# Side-chain substitutions in a minibinder against an McjB domain protein

The target is the microcin J25-processing protein McjB C-terminal domain-containing protein from Alphaproteobacteria.

Target sequence: MLFAVATTARTFLIPHWSRWHQAWGAPPPTVAAQWTCVRSSMFLMKALHRCGIEAKLQSGQPPKQAPGTVSEDCGLFTADGWMGHAWVEANGFVIDITADQFGHPPVIVAPISDPTYRPARHEANRLTPTRNGMVAVQEIWHFWCSYVDLHCPQMAGNLGMPEG

Starting binder: MKKKLSKKEVDEMLNALDMLEERFSMLVASYDKNDPDDKKYAKSLEKEFNKLEKKYSKKIADFEEEEKFLKKRKRIKKLLEKLK

Computed backbone of the complex, before any changes:
Amino acid sequence: MLFAVATTARTFLIPHWSRWHQAWGAPPPTVAAQWTCVRSSMFLMKALHRCGIEAKLQSGQPPKQAPGTVSEDCGLFTADGWMGHAWVEANGFVIDITADQFGHPPVIVAPISDPTYRPARHEANRLTPTRNGMVAVQEIWHFWCSYVDLHCPQMAGNLGMPEG
Amino acid sequence: MKKKLSKKEVDEMLNALDMLEERFSMLVASYDKNDPDDKKYAKSLEKEFNKLEKKYSKKIADFEEEEKFLKKRKRIKKLLEKLK
């Protein structure tokens, strides 16, 4: 279930990533997921909630070294060391649909104990969703529900029953 | 030569700074100085920030919102330094 939802969400998000990059005035990146980890993780969390799966947003951004600061190794461990990143945690797993910007697989489902992922211990080192990011996710949500109803009927909220 | 900004113009300025801060923050989070996509985006954001600064810095003086402008500008400057 986790891998299927993550894969479907990533496929759905690809054209929306392009629209977000355009709205940002960003150059088209070589890796389509680039710069989207917080928005994509919020979206995936919402998609998992719709399937009745409790999920939370997780993140870490290593602080930039400066005189008198204490560094924190957090985020995603890459070939270039710890990098700022956001992902989803659900059912004892890490689920990540945007790690390929760092050369990792495009969809990852790994135990929460995976040493490649380390949540920030200090709140100041978390990547907090912005209002604009939350609005952007909300703006595409009804397209997701239609997409799932058409292409993935087993995910179409059959897990939740209407009340009354 | 300072003209007073309208309330609408002040609100537009503050919103543009908030949106710019979001874009800087997401770039900084995973910035790789060896990635040409990151470098090109950083240059684009810096250009946009310089344009906003030029447009508003002389006009916002003596407004009650000047403190908000200076605070948001300071935060964006800190983010820009992380891209160097």
């Amino acid at each position: 279930m986790l891998f299927a939802v993550a894969t479907t969400a990533r496929t759905f998000l690809i054209p929306h990533w392009s629209r977000w990059h355009q709205a940002w005035g960003a150059p088209p990146p070589t890796v389509a997921a680039q710069w989207t980890c917080v928005r994509s993780s919020m979206f995936l969390m919402k998609a998992l909630h719709r399937c009745g799966i409790e999920a939370k947003l997780q993140s870490g951004q290593p602080p930039k070294q400066a005189p008198g600061t204490v560094s924190e190794d957090c985020g995603l461990f890459t070939a270039d060391g710890w990098m700022g990143h956001a992902w989803v945690e659900a059912n004892g797993f890490v689920i990540d649909i945007t790690a390929d910007q760092f050369g990792h697989p495009p969809v990852i489902v790994a135990p929460i104990s995976d040493p490649t992922y380390r949540p920030a211990r200090h709140e100041a080192n978390r990547l907090t969703p912005t209002r604009n990011g939350m609005v952007a996710v909300q703006e595409i949500w009804h397209f997701w529900c239609s997409y799932v109803d058409l292409h993935c009927p087993q995910m179409a909220g059959n897990l939740g029953m209407p009340e009354g | 030569m300072k003209k007073k900004l309208s309330k609408k113009e002040v609100d537009e300025m503050l919103n543009a700074l908030d949106m710019l801060e979001e874009r800087f923050s997401m770039l900084v989070a995973s910035y790789d100085k060896n990635d040409p996509d990151d470098k090109k985006y950083a240059k684009s954001l810096e250009k946009e920030f310089n344009k906003l600064e030029k447009k508003y810095s002389k006009k916002i003086a003596d407004f009650e919102e000047e403190e908000k402008f200076l605070k948001k500008r300071k935060r964006i400057k800190k983010l820009l330094e992380k891209l160097k």

All structures, and every effect of a substitution on binding, are computed rather than measured.

## The second helix and the approach to the loop

The first variant makes Y41L in the binder's second helix, where tyrosine rests against target A26, P27 and W35. The modelled interface deteriorates sharply. No reliable binding arrangement emerges, perhaps because leucine cannot cover this nonpolar patch as a flat ring does. The starting binder remains the working design.

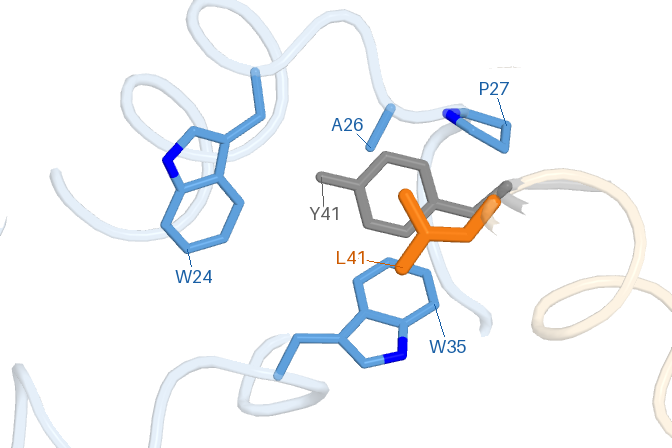
Binder Y41L, with the old side chain gray, the new one orange, and target W24, A26, P27 and W35 blue. Only one of the repeated predictions is pictured each time, with dashes for its possible hydrogen bonds; the text follows the consensus of the predictions, so the two can differ.

V28A shortens a first-helix residue that only grazes target Q61. Predicted binding is essentially unchanged, and valine stays. Alanine is just as peripheral, which suggests that valine's extra methyl groups contribute little.

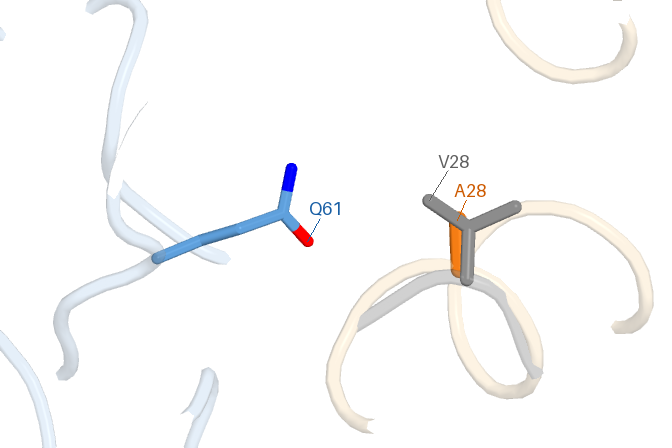
Binder V28A beside target Q61.

In the binder's loop, D32K replaces an aspartate lying near target D80. The substitution is expected to help and enters the working design. Lysine forms a salt bridge with D80, so the likely gain comes from turning repulsion into attraction.

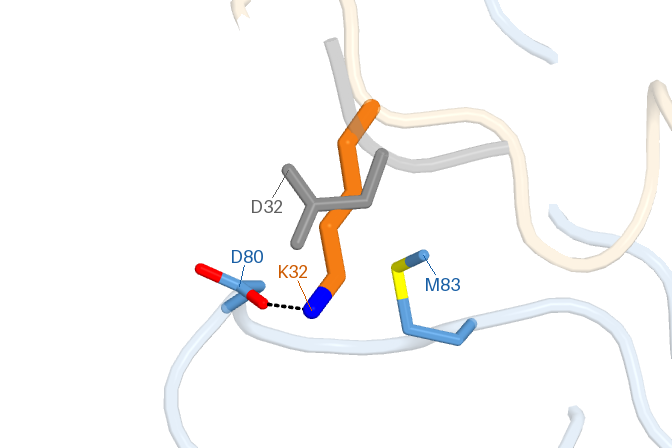
Binder D32K with target D80 and M83.

## The first helix

E22Q and A29Q are introduced together. Binder E22 pairs with target R39 and lies against T130, while binder A29 sits against target G84, their backbones hydrogen bonded. The pair is expected to hurt greatly and is dropped. The binder cannot be placed with confidence; lost charge at 22 or crowding at 29 could be responsible.

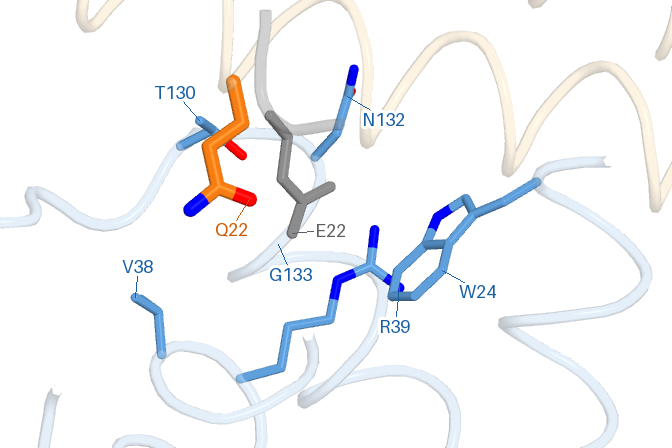
Binder E22Q among target W24, R39, T130 and N132.

R23D replaces an arginine that leans on target W24 and hydrogen bonds to its backbone. The modelled interface deteriorates markedly, so arginine is retained. Aspartate hardly reaches W24, probably being too short to cover the ring, and it cannot donate a hydrogen bond as arginine does.

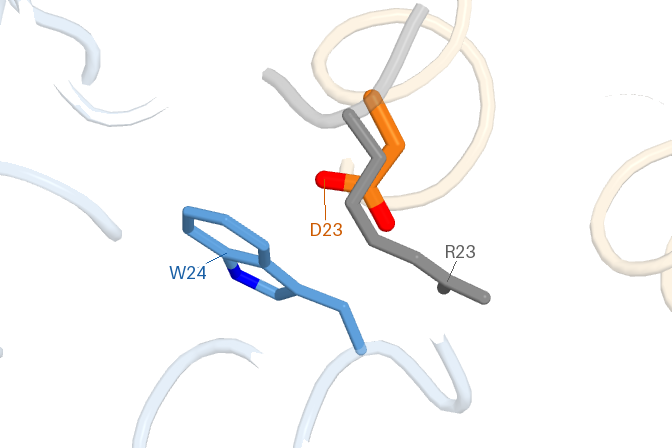
Binder R23D beside target W24.

## The two helices around target W24 and W35

D18N is combined with Y41L. Binder D18 hydrogen bonds to target N132, and binder Y41 covers target A26, P27 and W35. This variant is expected to hurt severely and is set aside. N18 scarcely meets N132, L41 loses P27, and the salt bridge from binder K32 disappears. The earlier result for Y41L alone suggests that leucine could account for the decline.

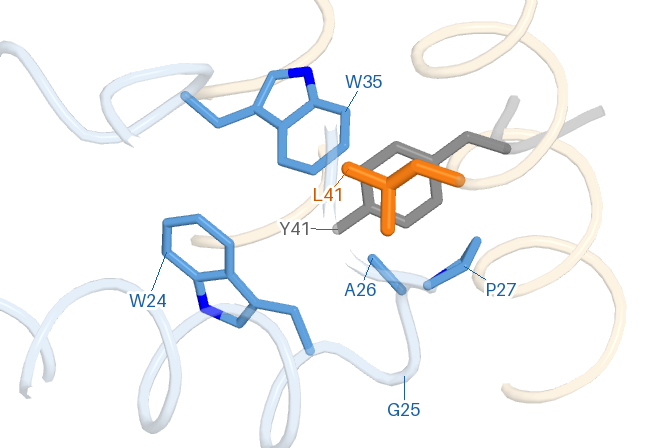
Binder Y41L against target W24, A26, P27 and W35.

Y41W places a larger ring at the position facing target A26, P27 and W35. The modelled interface improves, and tryptophan is carried forward. It keeps the same partners, presumably covering them more fully with its broad indole.

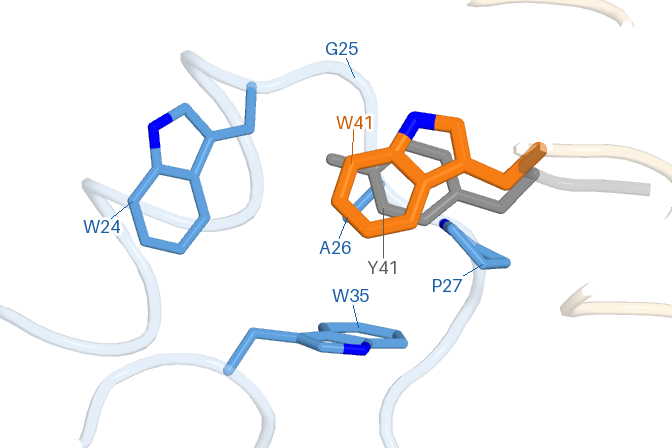
Binder Y41W against target W24, A26, P27 and W35.

The next variant combines E22D, R23K and M26A. Binder E22 pairs with target R39 and touches W24 and T130; binder R23 engages target W24; and binder M26 contacts target W35, C37, V38 and L127. Together they are expected to help, and all join the working design.

The binder shifts its seating. D22 keeps the salt bridge, hydrogen bonds to target W24 and T130, and touches N132, while binder K23 and A26 both rest on W24. Binder L27 also reaches target W35. Shorter side chains may let the helix settle more snugly, although no single substitution can be credited.

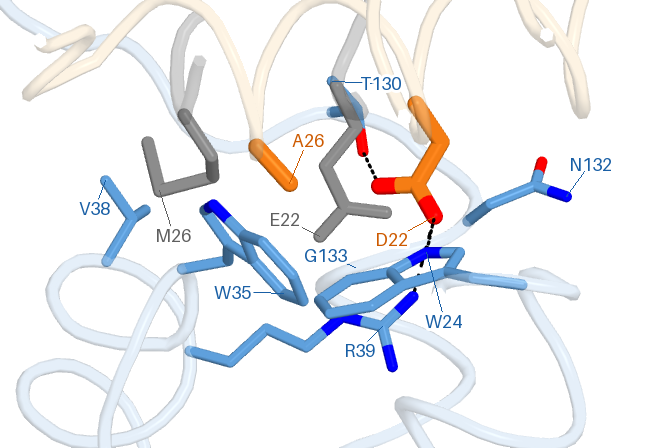
Binder E22D and M26A with target W24, W35, R39, T130 and N132.

D37N and W41I alter the second helix. Binder D37 hydrogen bonds to target T30 and touches W35, while binder W41 spans target W24, A26, P27 and W35. The modelled interface deteriorates, and neither is kept. N37 trades its former partners for P27, and I41 retains only P27 and W35. Reduced aromatic coverage would fit the earlier variants, but the effects are not separated.

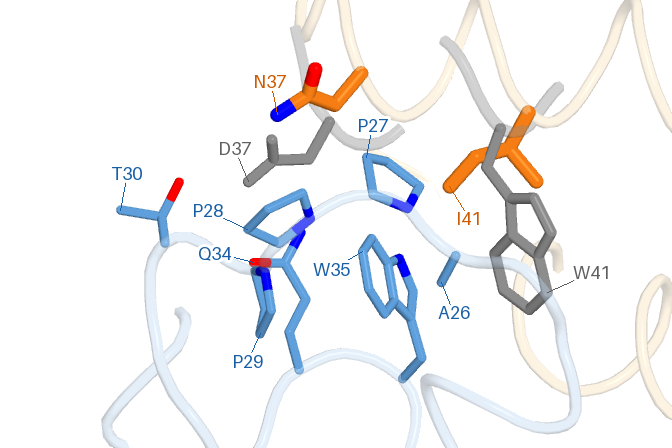
Binder D37N and W41I with target A26, P27, T30 and W35.

## The loop and its flanking helices

D35Q lengthens a binder loop residue that only brushes target Q34. The predicted effect is neutral, and aspartate remains. Glutamine hydrogen bonds to Q34, but binder D38 loses its own bond to that residue, so the rearranged contacts may cancel out.

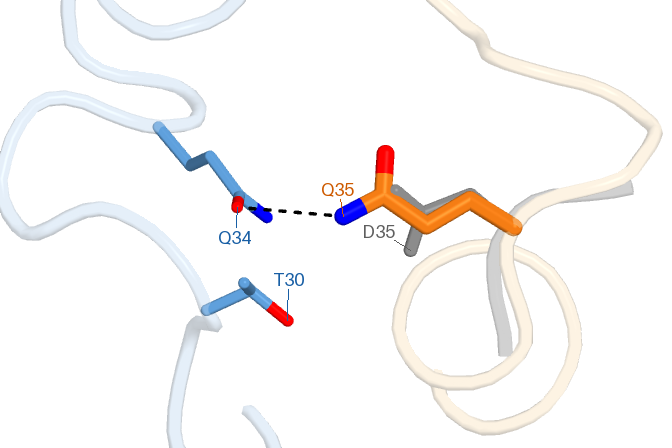
Binder D35Q near target T30 and Q34.

D18S, A26V and W41T are tested together. Binder D18 now forms a salt bridge with target R131, binder A26 touches target W24, and binder W41 covers the patch around target P27. The combination is expected to hurt badly and is discarded. It yields no dependable model of the complex. Removing the indole is a plausible cause, though lost charge at 18 or branching at 26 may contribute.

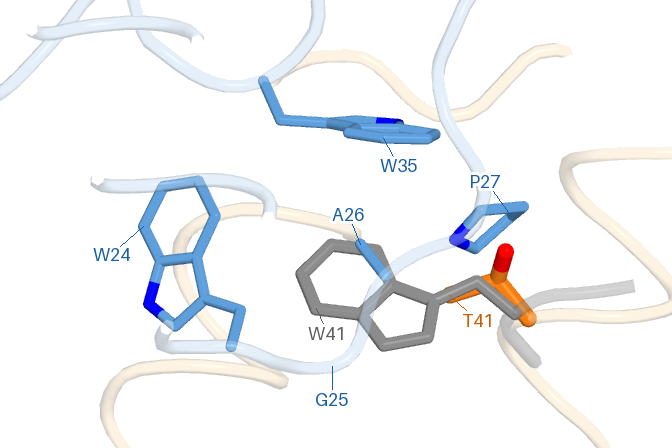
Binder W41T, laid onto the earlier design's pose, with target W24, A26, P27 and W35.

D22Y replaces the aspartate that bonds with target R39, W24 and T130 and touches N132. Here the modelled interface deteriorates drastically, and aspartate stays. The binder's placement becomes uncertain, probably because a bulky, neutral ring cannot stand in for a compact carboxylate at this polar site.

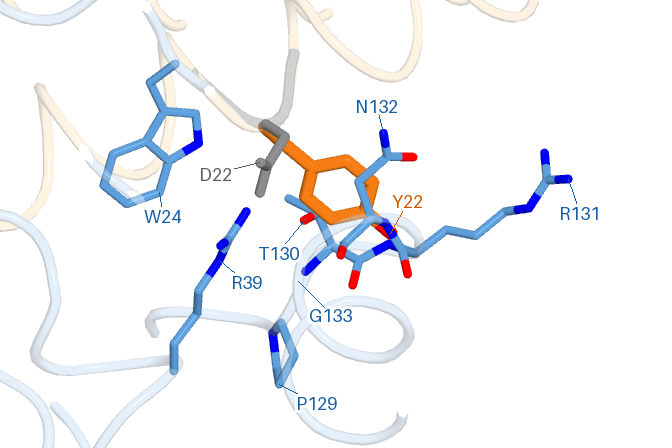
Binder D22Y, laid onto the earlier design's pose, with target W24, R39, T130 and N132.

K33Q and D35S change the binder's loop, where K33 lies near the similarly charged target K64 and D35 skims target Q34. Predicted binding holds roughly steady, leaving the working design as it is. Neither new residue makes a lasting target contact, suggesting that these positions matter little.

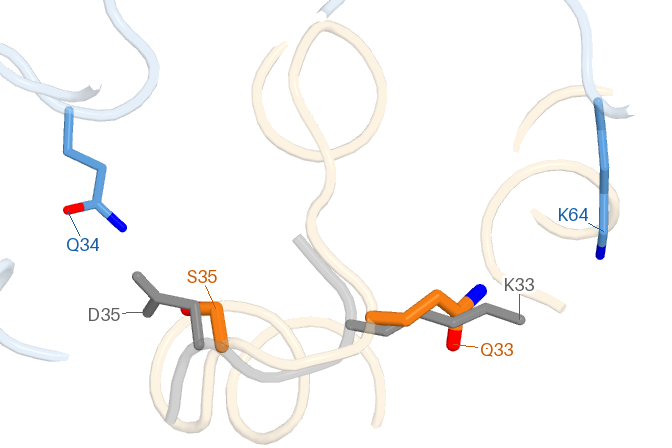
Binder K33Q and D35S with target Q34 and K64.

## The helical faces toward target P27, W24 and Q61

V28A is paired with D37V. The backbone of binder V28 hydrogen bonds to target Q61, while binder D37 bonds to target T30 and lies against W35. The modelled interface improves, and both are adopted. A28 preserves the backbone bond, V37 gives up T30 to nestle against P27 and W35, and binder K82 gains packing against Q61. Valine may suit this nonpolar surface better than aspartate, though V28A was neutral only in an earlier design and could contribute here.

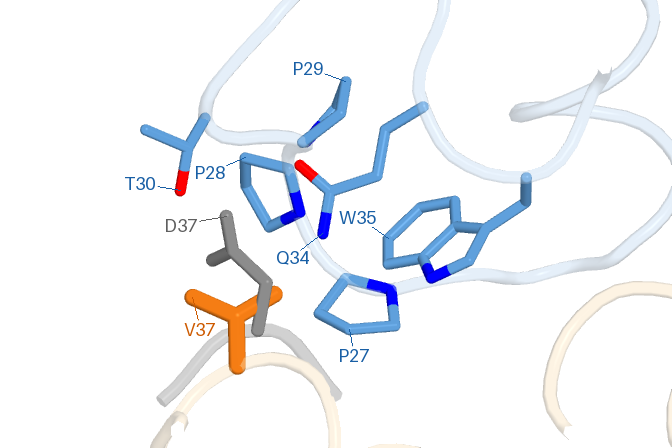
Binder D37V with target P27, T30 and W35.

K23M exchanges the lysine resting on target W24 for an uncharged chain of similar length. Little changes in the modelled interface, and lysine is kept. Methionine also lies on W24, implying that reach and nonpolar contact matter more here than positive charge.

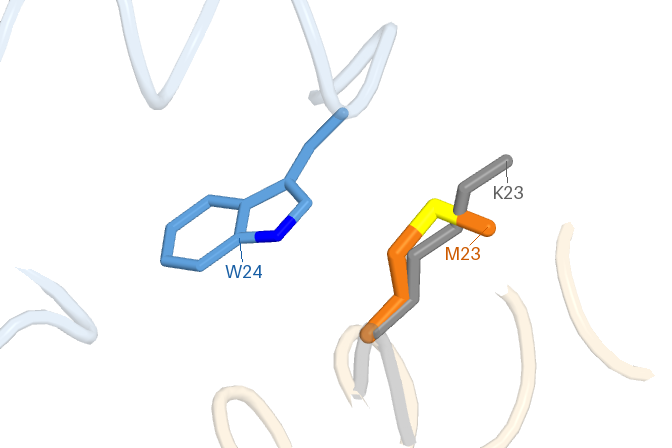
Binder K23M beside target W24.

E21D, A26L and A28L all fall in the first helix. Binder E21 grazes target T130, binder A26 meets target W24, and the backbone of binder A28 bonds to target Q61. The set is expected to hurt and is not adopted. D21 has no stable partner and the leucines keep their predecessors' contacts, but hydrogen bonds are lost from binder D22 to W24 and from binder A29 and K82 to Q61. Added bulk may displace the helix, although the individual effects are unresolved.

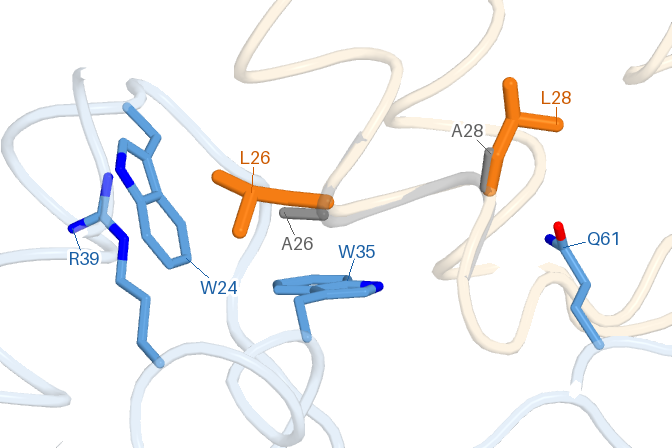
Binder A26L and A28L with target W24, W35, R39 and Q61.

## The interface as a whole

The best design carries E22D, R23K, M26A, V28A, D32K, D37V and Y41W. Its interface is modelled with confidence and is predicted to be far better than that of the starting binder.

Final binder: MKKKLSKKEVDEMLNALDMLEDKFSALAASYKKNDPVDKKWAKSLEKEFNKLEKKYSKKIADFEEEEKFLKKRKRIKKLLEKLK

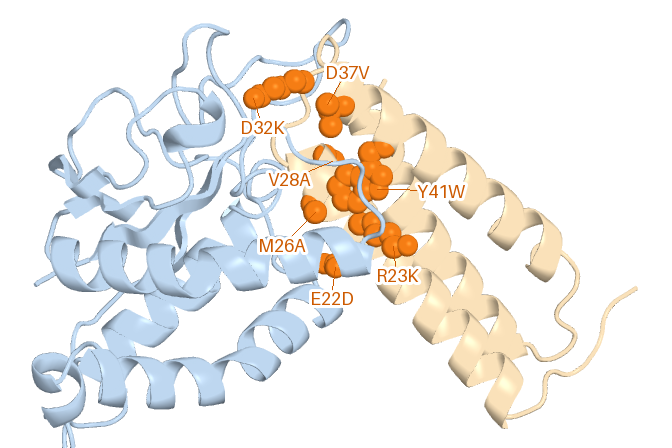
The final complex, with the target pale blue, the binder pale orange, and side chains that differ from the start as orange spheres.

The predictions favor broad nonpolar coverage of target W24, A26, P27 and W35. On the binder, this means a large aromatic residue at 41, with tryptophan the best of those tried, supported by V37, L27 and a long side chain such as lysine or methionine at 23.

They also favor an acid at binder position 22, where aspartate links target R39, W24 and T130. Alanines at binder positions 26, 28 and 29 appear to suit a close approach, with the backbones of 28 and 29 bonding to target Q61. Lysine is preferred to aspartate at binder position 32, where it first pairs with target D80 and finally meets Q101 and F102. Binder S30, D38 and K82 supply further hydrogen bonds, but are never varied.

The clearest changes to avoid in the binder are leucine at 41, tyrosine at 22 and aspartate at 23. Combined variants also caution against other nonaromatic residues at 41, neutralizing 22, and enlarging 26, 28 or 29. Loop positions 33 and 35 are predicted to tolerate the polar replacements tried, without benefit.